An arginine stood out at this site, perched on a strand just past a pair of loop glycines. It belonged to the target, the archaeal large ribosomal subunit protein eL18, and facing it was a nanobody. Every structure and binding verdict here came from computation, and none from experiment.

The target sequence: MARKKRVNQALYDASIKLRILGKKGGGKIWTVLADMLLLPKRRRVCVNVLKINRETSPGETVAVAGKVLGNGSIDHPVTVSAYSFSSAARRKILDAGGRCISLEELAKENPKGSNIRVIR

The starting nanobody: EVQLVESGGGLVQAGGSLRLSCAASGSISGITNMGWYRQAPGKQRVVVASITSNGEIGYSNSVKGRFTISRDNAKNTVYLQMNSLKPEDTAVYYCWLWLGSNSQYWGQGTQVTVSS

Predicted starting complex, target first:
Amino acid sequence: MARKKRVNQALYDASIKLRILGKKGGGKIWTVLADMLLLPKRRRVCVNVLKINRETSPGETVAVAGKVLGNGSIDHPVTVSAYSFSSAARRKILDAGGRCISLEELAKENPKGSNIRVIR
Amino acid sequence: EVQLVESGGGLVQAGGSLRLSCAASGSISGITNMGWYRQAPGKQRVVVASITSNGEIGYSNSVKGRFTISRDNAKNTVYLQMNSLKPEDTAVYYCWLWLGSNSQYWGQGTQVTVSS
Repeated sequence: MARKKRVNQALYDASIKLRILGKKGGGKIWTVLADMLLLPKRRRVCVNVLKINRETSPGETVAVAGKVLGNGSIDHPVTVSAYSFSSAARRKILDAGGRCISLEELAKENPKGSNIRVIR
Repeated sequence: EVQLVESGGGLVQAGGSLRLSCAASGSISGITNMGWYRQAPGKQRVVVASITSNGEIGYSNSVKGRFTISRDNAKNTVYLQMNSLKPEDTAVYYCWLWLGSNSQYWGQGTQVTVSS
């Protein structure tokens, strides 16, 4: 059973959940994010808090179809939705007054996907 | 509409303590974050501490180890215990909250003054 080769089961499960929520809620963003989660390992999205800080204003919501890493700093509150967060990234986002949620949680909060910035 | 009522501010000597509270009411279903900002004279409003609905807590570096935020979900109330106060902590402290995506609300503010 070559689980690592073709299938990260958690990624596939997350992708399937997003597609279902996207179909029910009408937001095409969720299908796009679901496809991005399944990119080959070397093309998977990894975003540092530095990029989030640079590309957002206070109170914005961002979606990352991948991992958020802790390099750099973030100095304003952002709702960051991602597949996973490093412990450093989570700490920095929270200390800036933001929050860290899963893509599934965001899709449930905002089914149509309005006012969400996708960062890759 | 959302109403936020702060209390607990005042004048205190350096090294002293204050406890702020903020009660939220009105159309407040779906609060994701509650917390405190402060604004010193002539400066921008900055984050002091925040707590999410899941109990995750963040502090600015300037207050870590001295301030403690807590939340009573049944009362929709957030508290800020401020210990070891310094003159640099002098500011108007604002309660704030988020309701879902991008909906932020602010209280009127309460003055905290720390004398040397």

Residues were numbered sequentially along each chain, without an antibody numbering scheme. Every swap was made in the nanobody, on the best version so far: the working design.

The first variant changed Trp98 to Leu in CDR3, where the tryptophan had rested against the target's Gly59, Pro77, Val78, Thr79 and Gly98. The swap was predicted to tighten binding, and it was kept. Leucine only grazed target Thr79 and Arg99, while the nanobody's Gly100 gained a backbone hydrogen bond to that arginine. Shedding the bulky ring may have let the loop settle more comfortably.

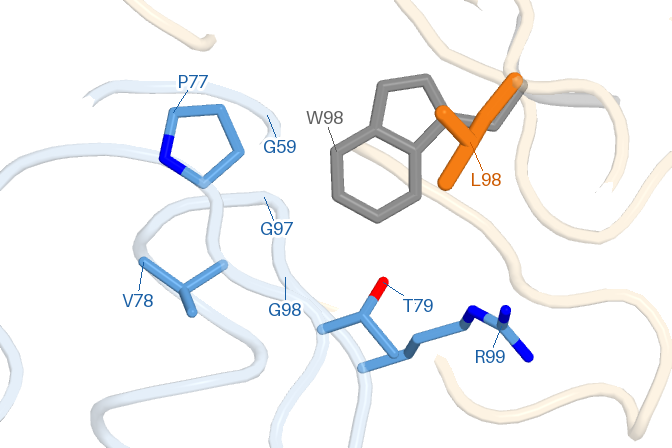
Trp98 to Leu, with the old side chain gray, the new one orange and target residues, including Thr79 and Arg99, blue. Here and below, any dashes link polar atoms that lie close in one sampled model; the text goes by what most predictions agree on, which may be fewer bonds.

In CDR2, Ile57 to Tyr replaced a residue whose backbone hydrogen-bonded to target Arg91. The prediction put binding at about the same level, so isoleucine stayed. Tyrosine kept the bond, as expected for a main-chain contact. Elsewhere, packing against target Pro77 and Gly97 appeared and the nanobody's Gly100 lost its bond, to no clear net effect.

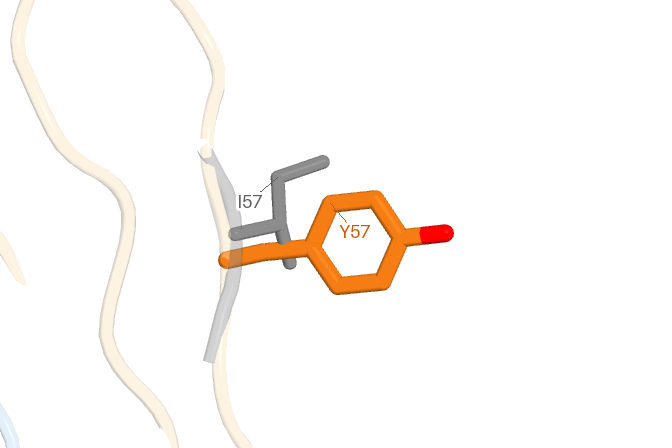
Ile57 to Tyr, with no target residue near enough to draw.

Gly100 to Arg altered the CDR3 glycine that had bonded to target Arg99. In modelled binding, this variant outperformed the working design, and it took over. The arginine lay against Glu109 on a target helix, the nanobody's Ser50 and Trp96 met target Gly97 and Pro77, and its Gln104 bonded to the backbone of target Pro58. Having a side chain here may have added surface or steadied a flexible loop.

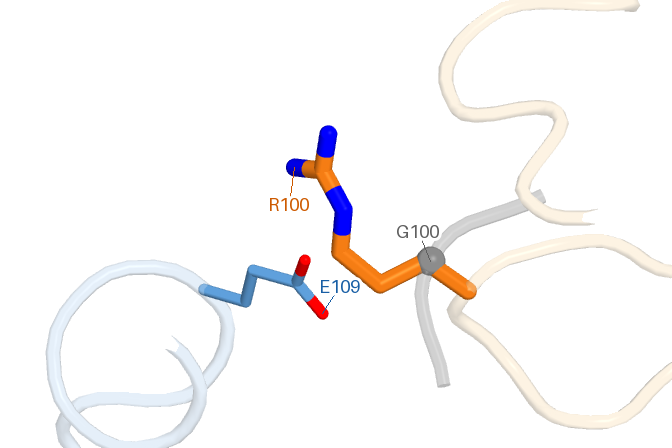
Gly100 to Arg, beside target Glu109.

Asn33 to Trp came together with Arg100 to Ser. The CDR1 asparagine had hydrogen-bonded to the backbone of target Gly97 and Gly98, and the arginine had touched Glu109. Predicted binding strength shrank drastically, and the pair was dropped. No reliable pose emerged. Tryptophan plausibly crowded the glycine loop, though the two swaps could not be separated.

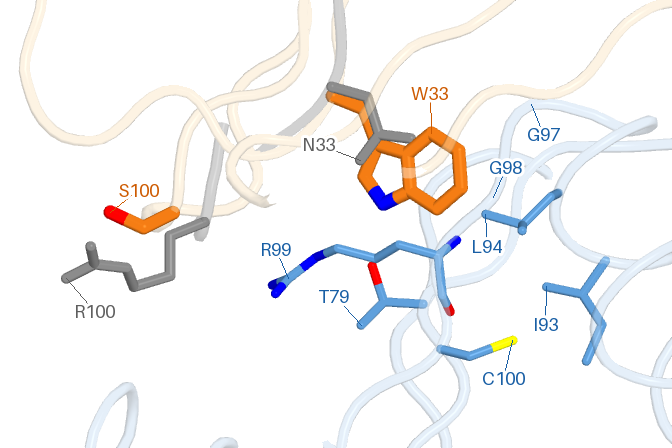
Asn33 to Trp and Arg100 to Ser, laid onto the earlier pose near target Gly97, Gly98 and Arg99.

Next door, Thr32 to Asp changed a residue that had leaned on target Arg99. The computed interface became far weaker, and threonine remained. The variant could not be placed with confidence. An acid beside an arginine looks attractive, but stripping water from a carboxylate is costly, and the geometry may have offered no salt bridge in return.

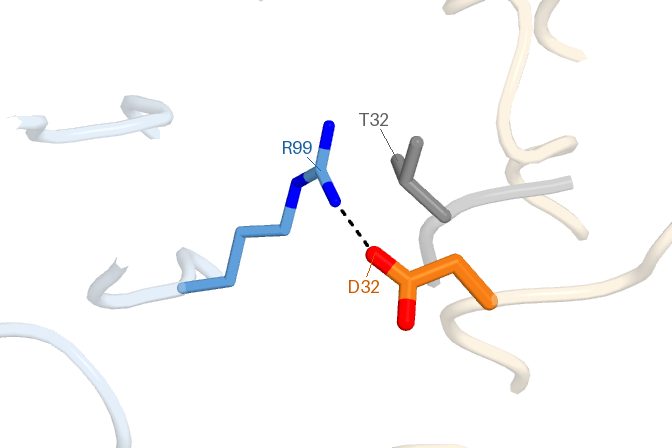
Thr32 to Asp, beside target Arg99.

Asn102 to Gly and Gln104 to Ala trimmed CDR3. The asparagine had touched target Gly59 and Glu60 and hydrogen-bonded to Thr61, while the glutamine had bonded to Pro58. Built into the working design, the swaps loosened predicted binding and were discarded. Glycine just brushed target Gly59, and alanine made no lasting contact. Neither swap could be blamed alone, and the missing bonds were not necessarily the cause.

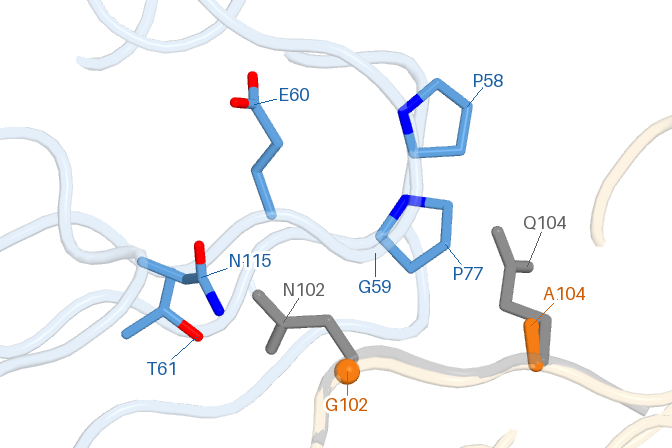
Asn102 to Gly and Gln104 to Ala, with target Pro58, Gly59, Glu60 and Thr61.

Thr32 to Tyr put an aromatic ring where threonine had met target Arg99. On this prediction binding was much weaker, so the swap was left behind. No dependable pose was found. With both aspartate and tyrosine faring badly, the position seemed to prefer something small and uncharged.

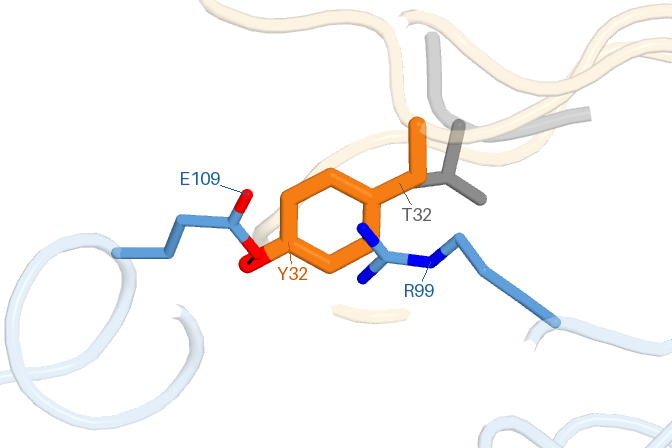
Thr32 to Tyr, with target Arg99 and Glu109.

Glu56 to Ile was paired with Trp96 to Met. The CDR2 glutamate had formed a salt bridge with Arg90 and rested on Leu94, both in a target helix, while the CDR3 tryptophan had touched target Pro77. The variant's modelled binding fell far short of the working design, which stood. Its pose was uncertain. Losing the charge pair was a plausible cause, but that swap was never tried alone.

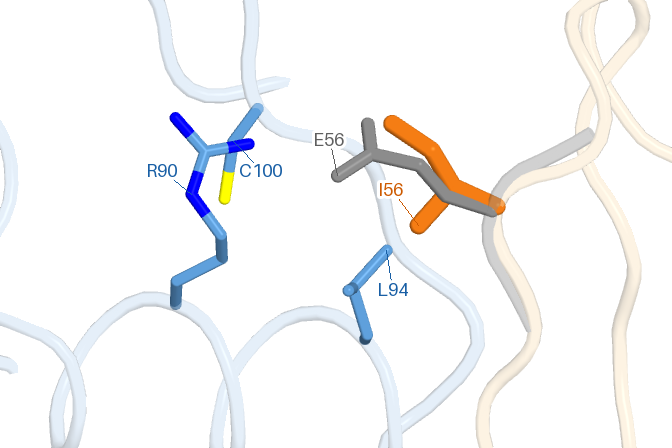
Glu56 to Ile, laid onto the earlier pose near target Arg90 and Leu94.

Tyr59 to Pro changed a CDR2 residue whose backbone had bonded to Asp95 on the same target helix. Computed binding strength dropped steeply, and tyrosine was retained. Proline still touched Asp95, but the hydrogen bond vanished, along with the salt bridge from the nanobody's Lys64 to that aspartate and the contact from its Thr52 to target Arg99. Proline has no backbone NH to donate, which likely explained much of the damage.

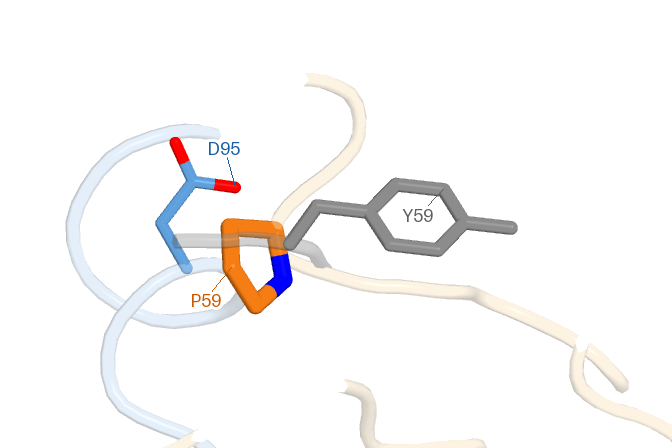
Tyr59 to Pro, against target Asp95.

Another variant combined Asn33 to Asp with Leu98 to Ser. The asparagine had held the target's glycine pair, and the leucine had skimmed target Gly59 and Thr79. The interface was expected to become much weaker, and neither swap survived. There was no trustworthy pose to inspect. Aspartate matches asparagine's size but lacks its hydrogen bond donor, so it may have suited backbone carbonyls poorly; serine could also have contributed.

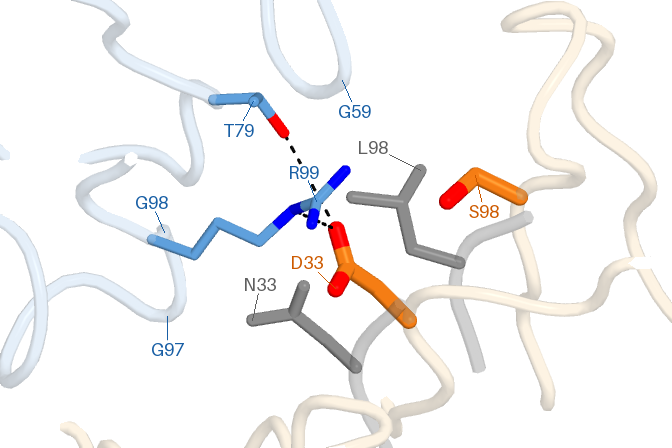
Asn33 to Asp and Leu98 to Ser, with target Thr79, Gly97 and Gly98.

Gly58 to Ile and Leu98 to Tyr enlarged two residues in light contact with the target, the glycine at Arg91, Leu94 and Asp95, and the leucine at Gly59 and Thr79. Together they greatly loosened modelled binding and were set aside. The nanobody found no convincing placement, perhaps because one or both positions lacked room.

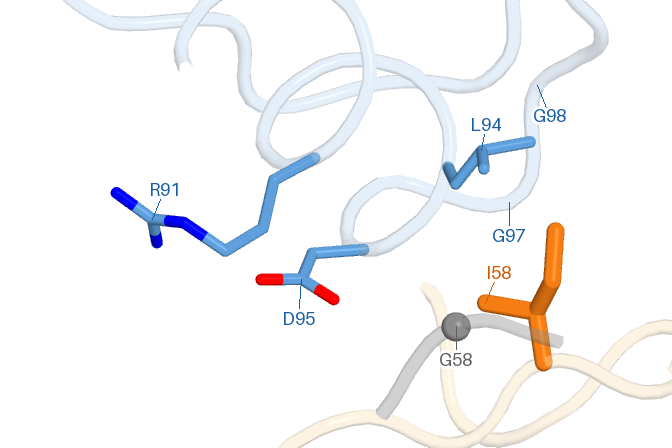
Gly58 to Ile, facing target Arg91, Leu94 and Asp95.

Asn33 to Arg and Arg100 to Gly replaced the partners of the target's glycine pair and Glu109. The prediction made binding far weaker, and the working design was unchanged. The pose was again unresolved. Glycine undid an earlier gain, but designs carrying it had still docked, which cast suspicion on the long arginine at position 33.

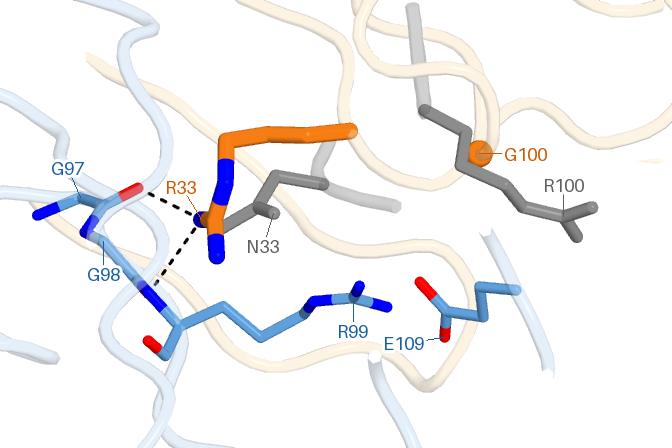
Asn33 to Arg and Arg100 to Gly, with target Gly97, Gly98, Arg99 and Glu109.

Arg100 to Ile removed the positive charge lying against target Glu109. This variant's computed binding paralleled the working design, so arginine stayed. Isoleucine rested on the same glutamate, suggesting that charge was not essential there.

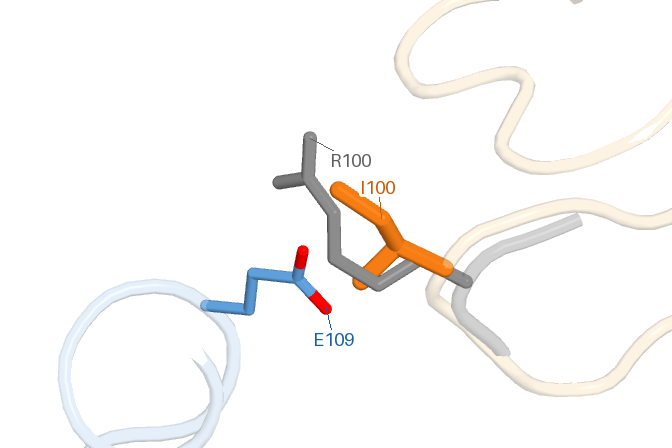
Arg100 to Ile, beside target Glu109.

Tyr59 to Lys and Arg100 to Lys changed the residues contacting target Asp95 and Glu109. Predicted binding strength held about level, and the pair was not adopted. Both contacts remained, although the nanobody's Ser50 left target Gly97. Unlike proline, lysine preserved the backbone bond at position 59, supporting the idea that the main chain mattered more than the ring.

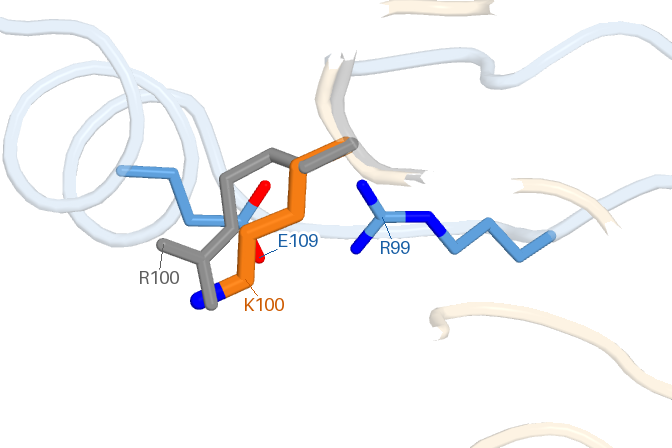
Arg100 to Lys, with target Arg99 and Glu109.

Leu99 to Phe accompanied Asn102 to Gly in CDR3. The leucine had no steady partner, while the asparagine had contacted target Gly59, Glu60 and Thr61. The modelled interface became stronger, and both swaps entered the working design. Phenylalanine found no steady partner either, and glycine merely grazed target Gly59. The nanobody's Trp96 gained contact with target Gly97, but its Thr52 and Gln104 lost their links to Arg99 and Pro58. These contacts did not explain the gain, and neither swap could claim it alone.

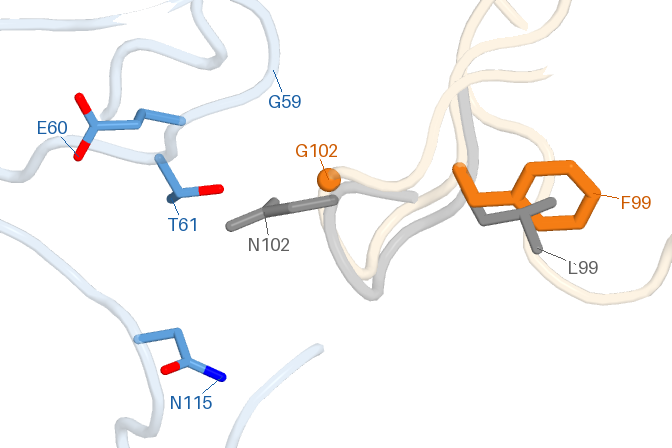
Leu99 to Phe and Asn102 to Gly, with target Gly59, Glu60 and Thr61.

Arg100 to Lys was then made by itself. In this background, the arginine had formed a salt bridge with target Glu109 while sitting near the like charge of target Arg99. Binding was predicted to be preserved, and arginine stayed. Lysine only brushed target Thr61, Arg99 and Glu109, so lost attraction and eased repulsion may have cancelled out.

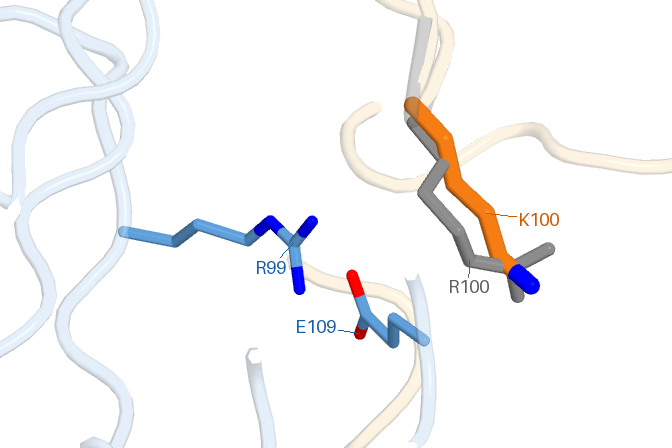
Arg100 to Lys, near target Arg99 and Glu109.

Trp96 to Leu shrank the side chain lying on target Pro77 and Gly97. By this prediction binding was essentially no different, and tryptophan remained. Leucine made no consistent contact, while the nanobody's Gln104 regained its bond to target Pro58. The ring's packing appeared dispensable, or at least replaceable.

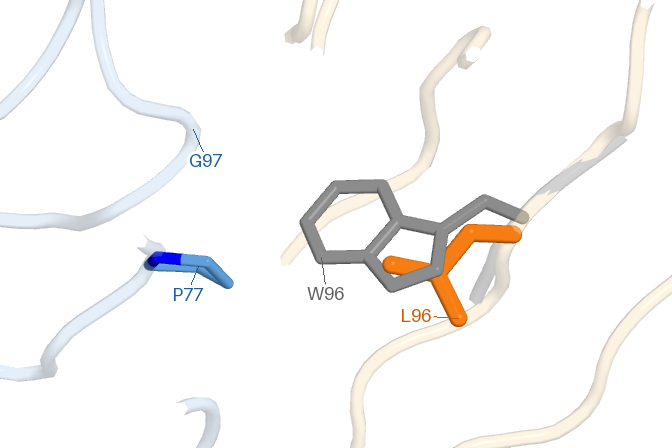
Trp96 to Leu, with target Pro77 and Gly97.

The best design overall carried Trp98 to Leu, Leu99 to Phe, Gly100 to Arg and Asn102 to Gly, all in CDR3. Its interface was modelled with confidence, and its predicted binding was far better than at the start.

Its sequence: EVQLVESGGGLVQAGGSLRLSCAASGSISGITNMGWYRQAPGKQRVVVASITSNGEIGYSNSVKGRFTISRDNAKNTVYLQMNSLKPEDTAVYYCWLLFRSGSQYWGQGTQVTVSS

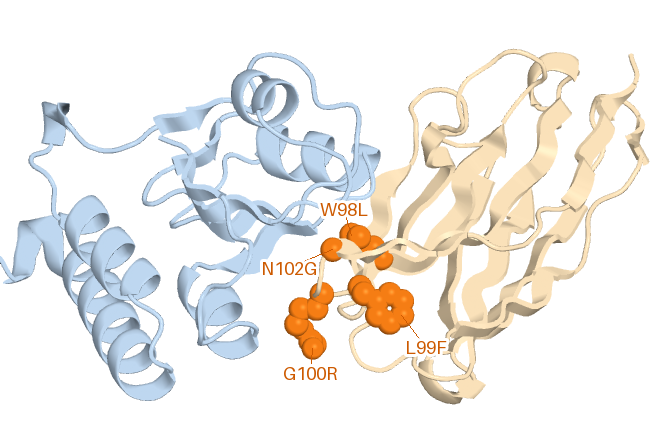
The whole final complex, with the target pale blue, the nanobody pale orange and side chains that differ from the start as orange spheres.

Against the target's helix, the predictions favored a binder with the acidic Glu56 facing Arg90, the basic Lys64 facing Asp95, Val47 on Ala96, and backbone bonds from positions 57 and 59 to Arg91 and Asp95. Those two positions tolerated other side chains when the bonds survived. Against the target's glycine pair and Arg99, they favored the small, neutral, polar Asn33 and Thr32. In CDR3 they preferred leucine to tryptophan at 98, arginine to glycine at 100 (with isoleucine or lysine doing about as well), and Phe99 together with Gly102.

The clearest things to avoid in the nanobody were proline at 59 and aspartate or tyrosine at 32. On the less direct evidence of paired swaps, the predictions also favored leaving Asn33, Glu56 and Gly58 alone.